The starting design was a nanobody modelled against a dinitrogenase iron-molybdenum cofactor biosynthesis domain-containing protein from Bradyrhizobium, where it sat across a loop, a helix and a strand. Both the structures and the binding outcomes came from computation, not measurement.

Target: MKIDSTTFGTITIDGKTYEHDVVVRLSGEIVKRKKKLSKKLHGTSHVLSEDEARFLFERGCDQVVIGSGQMGNVHLSPEAEAYFERKGCEVLLKPTPEAIQMFNRSRARRIGLFHVTC

Starting design: QVQLQESGGGLVQAGDSLRLSCAASGRIFNIAEMGWFRQAPGKEREFVAGITWAGGRTHYADFVKGRFTISRDNVKNTVYLQMNSLKPEDTAVYYCAARDILSRNFDAERFDYWGQGTQVTVSS

Predicted complex (target, then binder):
């Protein structure tokens, strides 16, 4: 699978354009980001909660690539950071245009979270 | 994009303490971890200590053996390295570094931003 491009508000993956934040699972399945898991705890989807980190993580994941938006607004809460460390999962946090390049280059078992709105 | 400015280096005697500071400025929003490396003459740059931005979790090289403590001040966007019980072998240029990843790999190439370095010299 290949992440083709991103614009403000969109991401194109395997020729299909999404107009919302997405999660790319280990299998390559594309699902919608569950922003509410972070909004409930932190009042914003720009601070990734522990609950959202648990939703993202899958057994066998070596790496989570986080596209933090065009402006780089998304970051980890302390609890999400601790969660990924306990799981031994490397976290790559970059603005979304750079994050998609890192995701495509990676040979690790990786999951993607790509913030594209805002 | 991210600028790092070290301070606090100098000449001290063995057994003394010294505190290094590193102020971060610019687009620090994406920083996941900051830390310290050192490089002695003729040697490769080596990891000393790191602290994660969000949770303040710390990591230390084995040679530190509890003598150094890394800490941070999120209001000032500054990271400190408290160096106690200094030894002549601690003589090096100390570099502040930062990265946009969380990883247990502390090789220097895994760090994106670097300060200019501050000299620490420990005489016997």

Numbering ran sequentially along each chain, with no antibody scheme. In the binder's CDR1, F29 rested on target G72 and H75, and N30 hydrogen-bonded to target S68. CDR2 faced the helix: T52 and the backbones of A54 and G55 hydrogen-bonded to target E81, while R57 formed a salt bridge with target E85. CDR3 followed the strand, pairing the backbones of D100 and L102 with those of target L93 and V91, while S103 and R110 engaged target E90.

## Mutant 1: G55S

G55S, in CDR2, was predicted to be damaging, so the starting design remained the running best. Serine kept glycine's backbone hydrogen bond to target E81, added a side-chain bond to it and touched target P78. These gains did not explain the setback; the loop may have depended on a conformation that glycine adopts more easily.

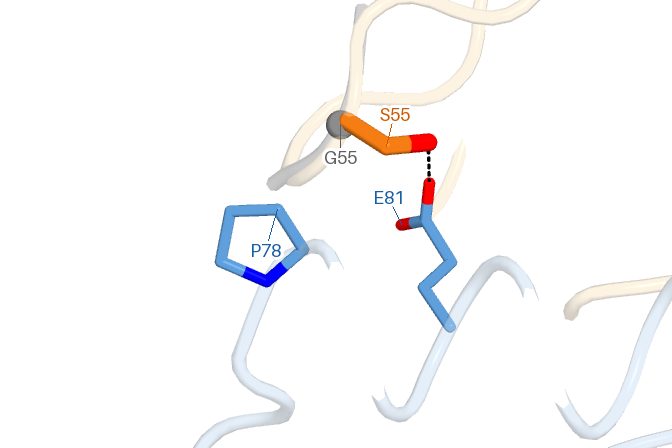
G55S beside target P78 and E81, with the old side chain in gray, the new one in orange and target residues in blue. The close-ups each come from a single predicted structure, whose polar contacts are dashed; the text follows the consensus of the predictions, so the two can differ.

## Mutant 2: G55D/D100G/S103V

Together, G55D/D100G/S103V were expected to hurt severely and were dropped. The original residues had bonded to target E81, to L93 and K94, and to E90, respectively, but the mutant could not be placed reliably. An acid near E81 and the loss of polar CDR3 side chains were plausible causes that could not be separated.

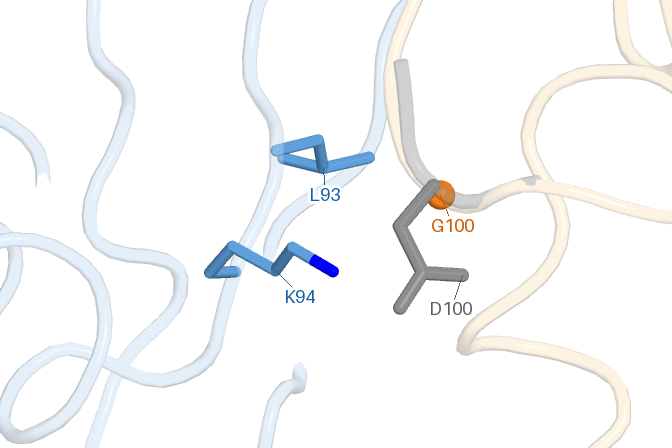
D100G laid onto the earlier pose, with target L93 and K94.

## Mutant 3: L102E

The CDR3 substitution L102E was predicted to destabilize the complex greatly and was discarded. Leucine had lain against target E81 and V91, between helix and strand. No dependable pose emerged for glutamate, whose charge would probably be costly to bury beside another acid.

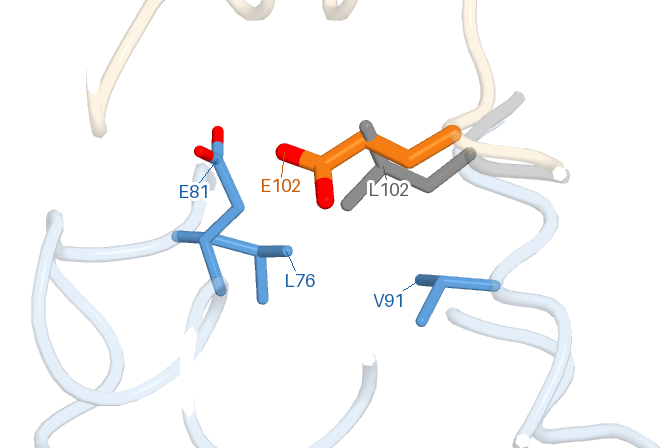
L102E superimposed on the earlier pose, with target L76, E81 and V91.

## Mutant 4: F29L

In CDR1, F29L was predicted to be highly damaging and was not kept. Phenylalanine had covered target G72 and H75, whereas the mutant's placement was uncertain. Since leucine is also hydrophobic, the ring's breadth or flatness may have mattered against this loop.

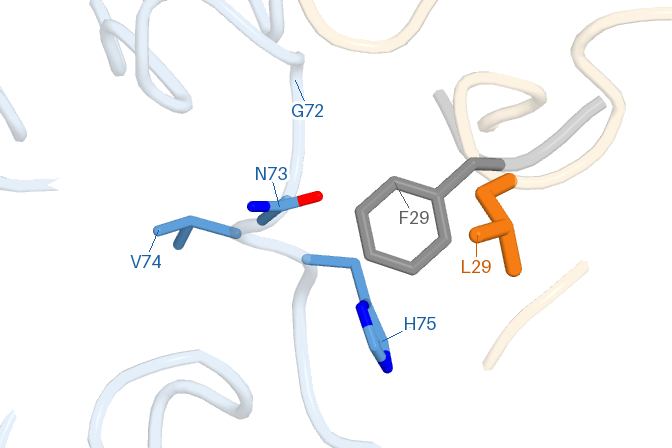
F29L on the earlier pose, with target G72, N73, V74 and H75.

## Mutant 5: D100N

D100N, in CDR3, was predicted to be advantageous and became the running best. Asparagine preserved the backbone pairing with target L93 and the packing against target K94, while the salt bridge to K94 became a hydrogen bond. A neutral amide may have been easier to desolvate, or better suited to a largely acidic site.

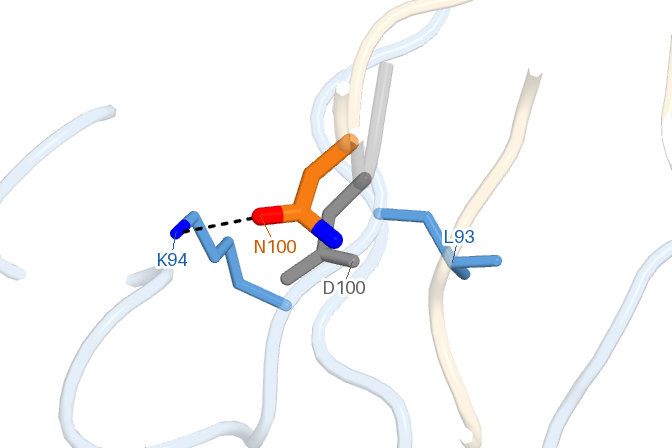
D100N with target L93 and K94.

## Mutant 6: F29S

Adding F29S was expected to hurt badly, and phenylalanine stayed. In the running best its ring lay on target G72; with serine, the binder found no convincing position. Like the leucine result, this suggested that CDR1 needed a broad surface here, which a small polar side chain could not supply.

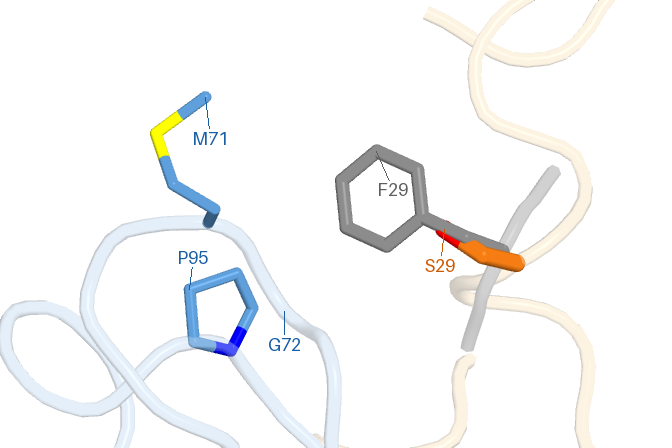
F29S overlaid on the earlier pose, with target M71, G72 and P95.

## Mutant 7: T52H/A54P/R110Q

The combination T52H/A54P/R110Q was predicted to destabilize the complex sharply and was set aside. Binder T52 and A54 had held target E81, with A54 also touching target L76, and binder R110 had paired with target E90. Histidine adds bulk, proline lacks a backbone NH and glutamine has no charge, but without a trustworthy pose or separate tests none could be singled out.

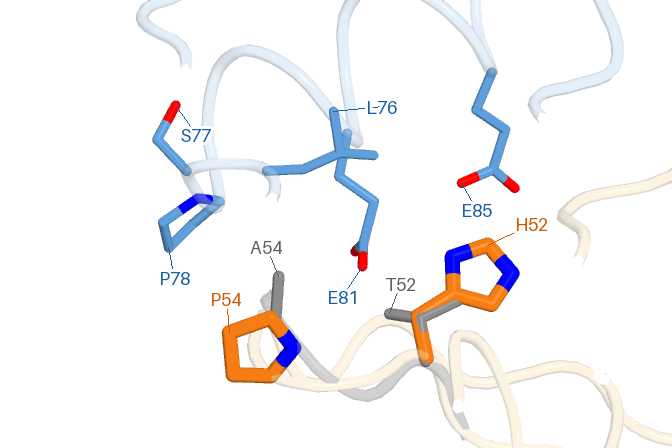
A54P and T52H on the earlier pose, with target L76, P78, E81 and E85.

## Mutant 8: I28L/E33Q/I101R

I28L/E33Q/I101R was expected to help, and all three substitutions entered the running best. In CDR1, position 28 made no lasting contact before or after, while Q33 newly grazed target E85. In CDR3, position 101 exchanged packing on target L92 for a salt bridge with target E90. Binder L102 also gained packing against E85 as binder R57 lost it. A more positive binder may have suited the acidic surface, though no single substitution could claim the gain.

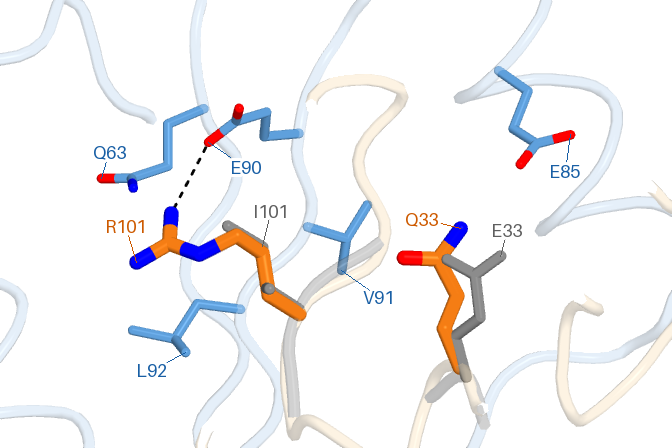
I101R and E33Q with target E85, E90 and L92.

## Mutant 9: G55I/N100M/S103K

Predicted to be very damaging, G55I/N100M/S103K went no further. The replaced residues had hydrogen-bonded to the target helix at E81 and the strand at E90, L93 and K94, and the new arrangement was unresolved. A stiffer CDR2 loop or lost side-chain hydrogen bonds could have contributed.

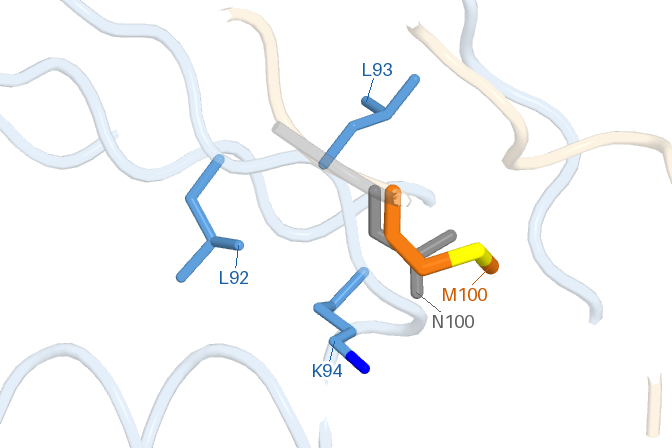
N100M placed on the earlier pose, with target L92, L93 and K94.

## Mutant 10: A54F

A54F, in CDR2, was predicted to destabilize the complex substantially and was rejected. Phenylalanine reached target H75, but the backbone bond to target E81 disappeared. Binder N30 also lost its contacts with target S68, G72 and L93. The ring apparently shifted the binder, at a cost that new packing by binder F29 and R101 did not repay.

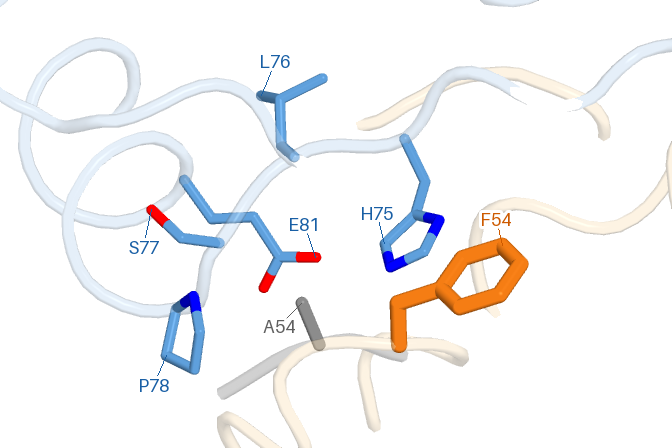
A54F with target H75, L76, P78 and E81.

## Mutant 11: L102N

L102N was expected to hurt greatly, so leucine was retained. It had nestled among target E81, E85 and V91, while the asparagine mutant gave no reliable pose. Because a neutral polar residue fared poorly, as glutamate had, lost hydrophobic packing seemed a better common explanation than charge repulsion alone.

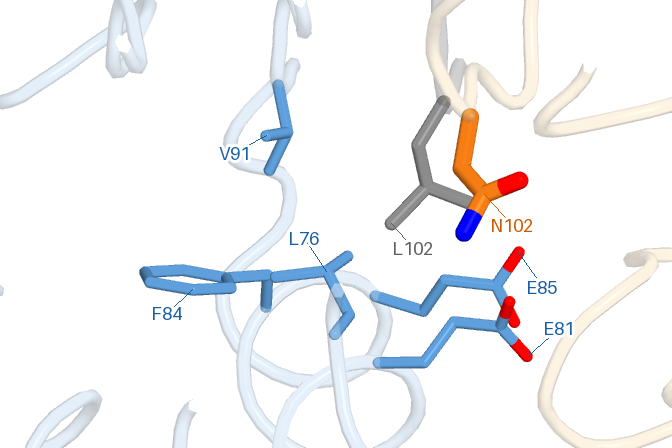
L102N on the earlier pose, with target L76, E81, F84, E85 and V91.

## Mutant 12: R101L

R101L was predicted to stabilize the complex and was carried forward. The salt bridge to target E90 gave way to packing against both E90 and target L92. These side chains project from the same face of the strand, and covering them was probably worth more than an exposed ion pair.

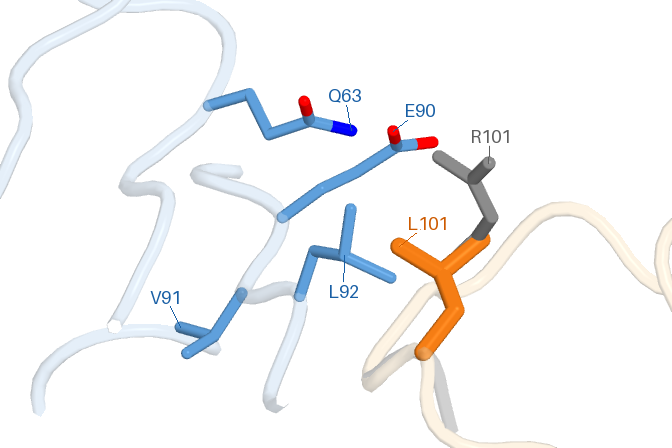
R101L with target Q63, E90, V91 and L92.

## Mutant 13: L101I

Restoring the original residue through L101I was predicted to be damaging, and leucine stayed. Isoleucine still met target L92 but no longer covered target E90. As the two residues are isomers, the difference pointed to shape, with leucine's more distant branch point fitting better.

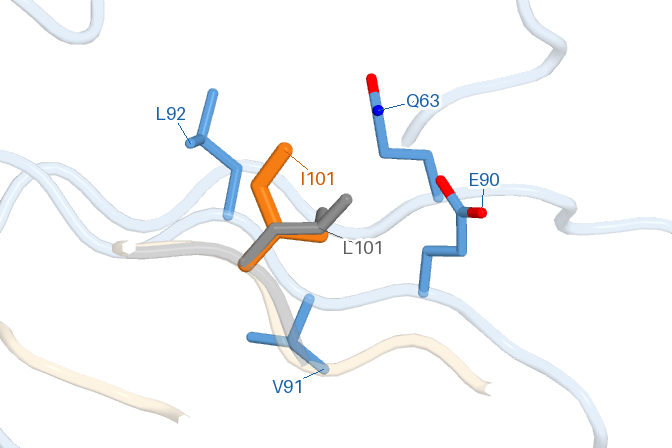
L101I beside target Q63, E90, V91 and L92.

## Mutant 14: G55N

G55N was expected to hurt severely and was not adopted. Asparagine kept the backbone bond to target E81, touched target P78 and bonded to target E85. However, binder T52 switched its hydrogen bond from E81 to E85, and binder R57 left target A82. As with serine, added contacts seemed not to compensate for replacing glycine in this loop.

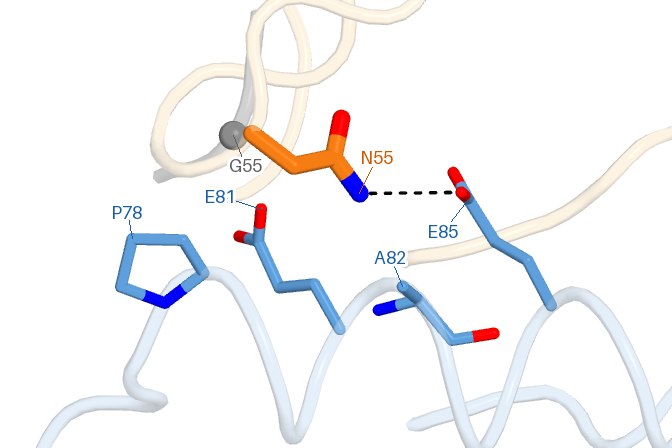
G55N with target P78, E81, A82 and E85.

## Mutant 15: L101F

The aromatic substitution L101F was predicted to destabilize the complex strongly and was dropped. The ring contacted target L92 but not E90, and binder N30 lost its bond to the backbone of target V74, although binder F29 gained target M71. Extra hydrophobic bulk appeared to be no substitute for leucine's fit.

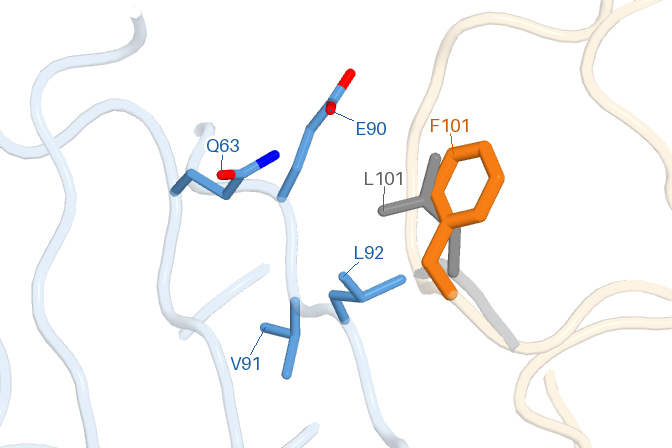
L101F alongside target Q63, E90, V91 and L92.

## Mutant 16: G56K

G56K, in CDR2, was predicted to be tolerated, with no clear gain, and the running best was unchanged. Lysine, like glycine, only brushed target E81, suggesting a peripheral position. The bond from binder N30 to target V74 vanished here too, so that loss alone was unlikely to explain the L101F result.

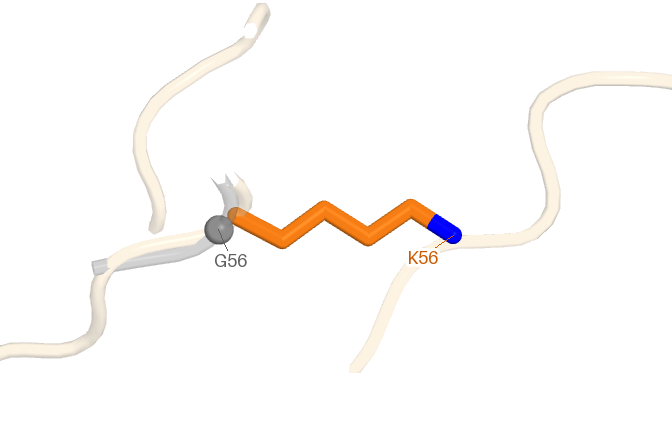
G56K, with no target residue near enough to be drawn.

## Mutant 17: L102G/R104T/R110T

Within CDR3, L102G/R104T/R110T was predicted to be severely damaging and was discarded. Binder G102 kept the backbone bond to target V91 but lost leucine's packing, and T110 gave up the salt bridge to target E90. Binder T104 pressed on target E85, which arginine had only skimmed, and binder R57 gained a salt bridge with target E81. Earlier mutants made the missing leucine a likely contributor, though its share was not isolated.

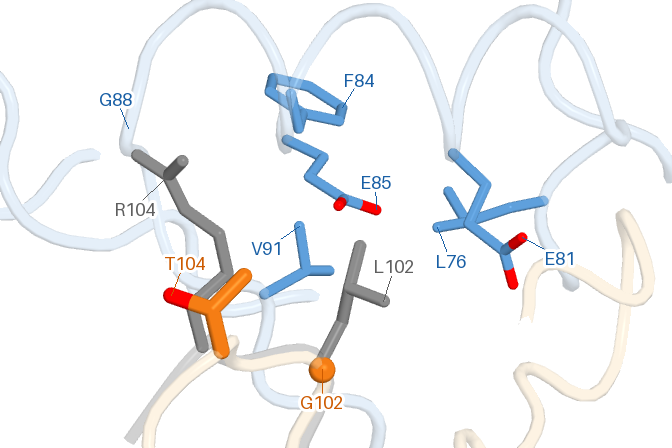
L102G and R104T with target E81, F84, E85, G88 and V91.

## Mutant 18: R110K

The conservative R110K was expected to be roughly neutral and was not taken up. Arginine's salt bridge with target E90 was lost, and lysine made no persistent contact. That ion pair therefore seemed to contribute little, although the positive charge itself might still have mattered.

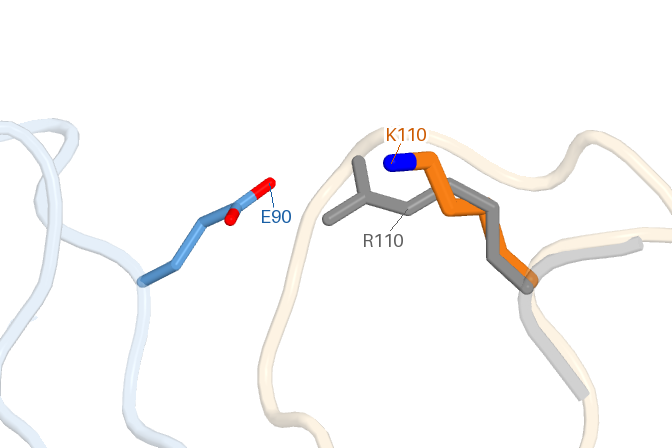
R110K with target E90.

## The final design

The best design overall carried I28L/E33Q/D100N/I101L. Its interface was modelled with confidence, and it was predicted to bind far better than the starting design.

Final design: QVQLQESGGGLVQAGDSLRLSCAASGRLFNIAQMGWFRQAPGKEREFVAGITWAGGRTHYADFVKGRFTISRDNVKNTVYLQMNSLKPEDTAVYYCAARNLLSRNFDAERFDYWGQGTQVTVSS

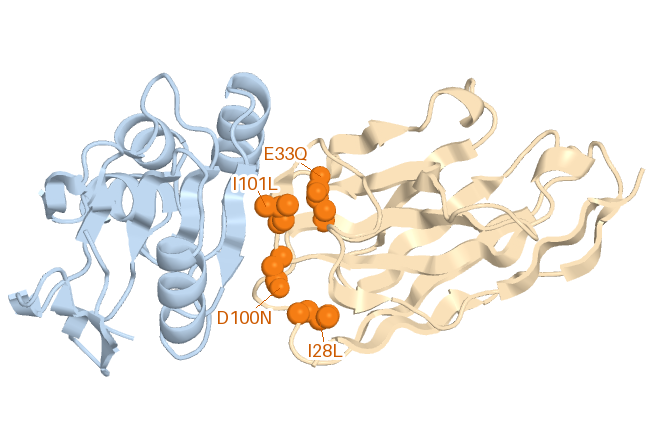
The whole final complex, with the target in pale blue, the binder in pale orange and side chains that differ from the start as orange spheres.

Along the target strand, the predictions favored a CDR3 that paired its backbone with V91 and L93. They preferred neutral asparagine to aspartate at binder position 100, leucine at 101 to span target E90 and L92, and leucine at 102 to pack between strand and helix. Salt bridges appeared less valuable than fit in this loop.

Elsewhere, they favored the binder's aromatic F29 over target G72, with N30 bonding to the same target loop, and a compact CDR2 in which T52, A54 and G55 held target E81. Binder positions 56 and 110 accepted lysine. The changes to avoid, by these predictions, were losing the ring at 29, adding bulk at 54, replacing glycine at 55, exchanging leucine for isoleucine or phenylalanine at 101, and placing a polar or charged side chain at 102.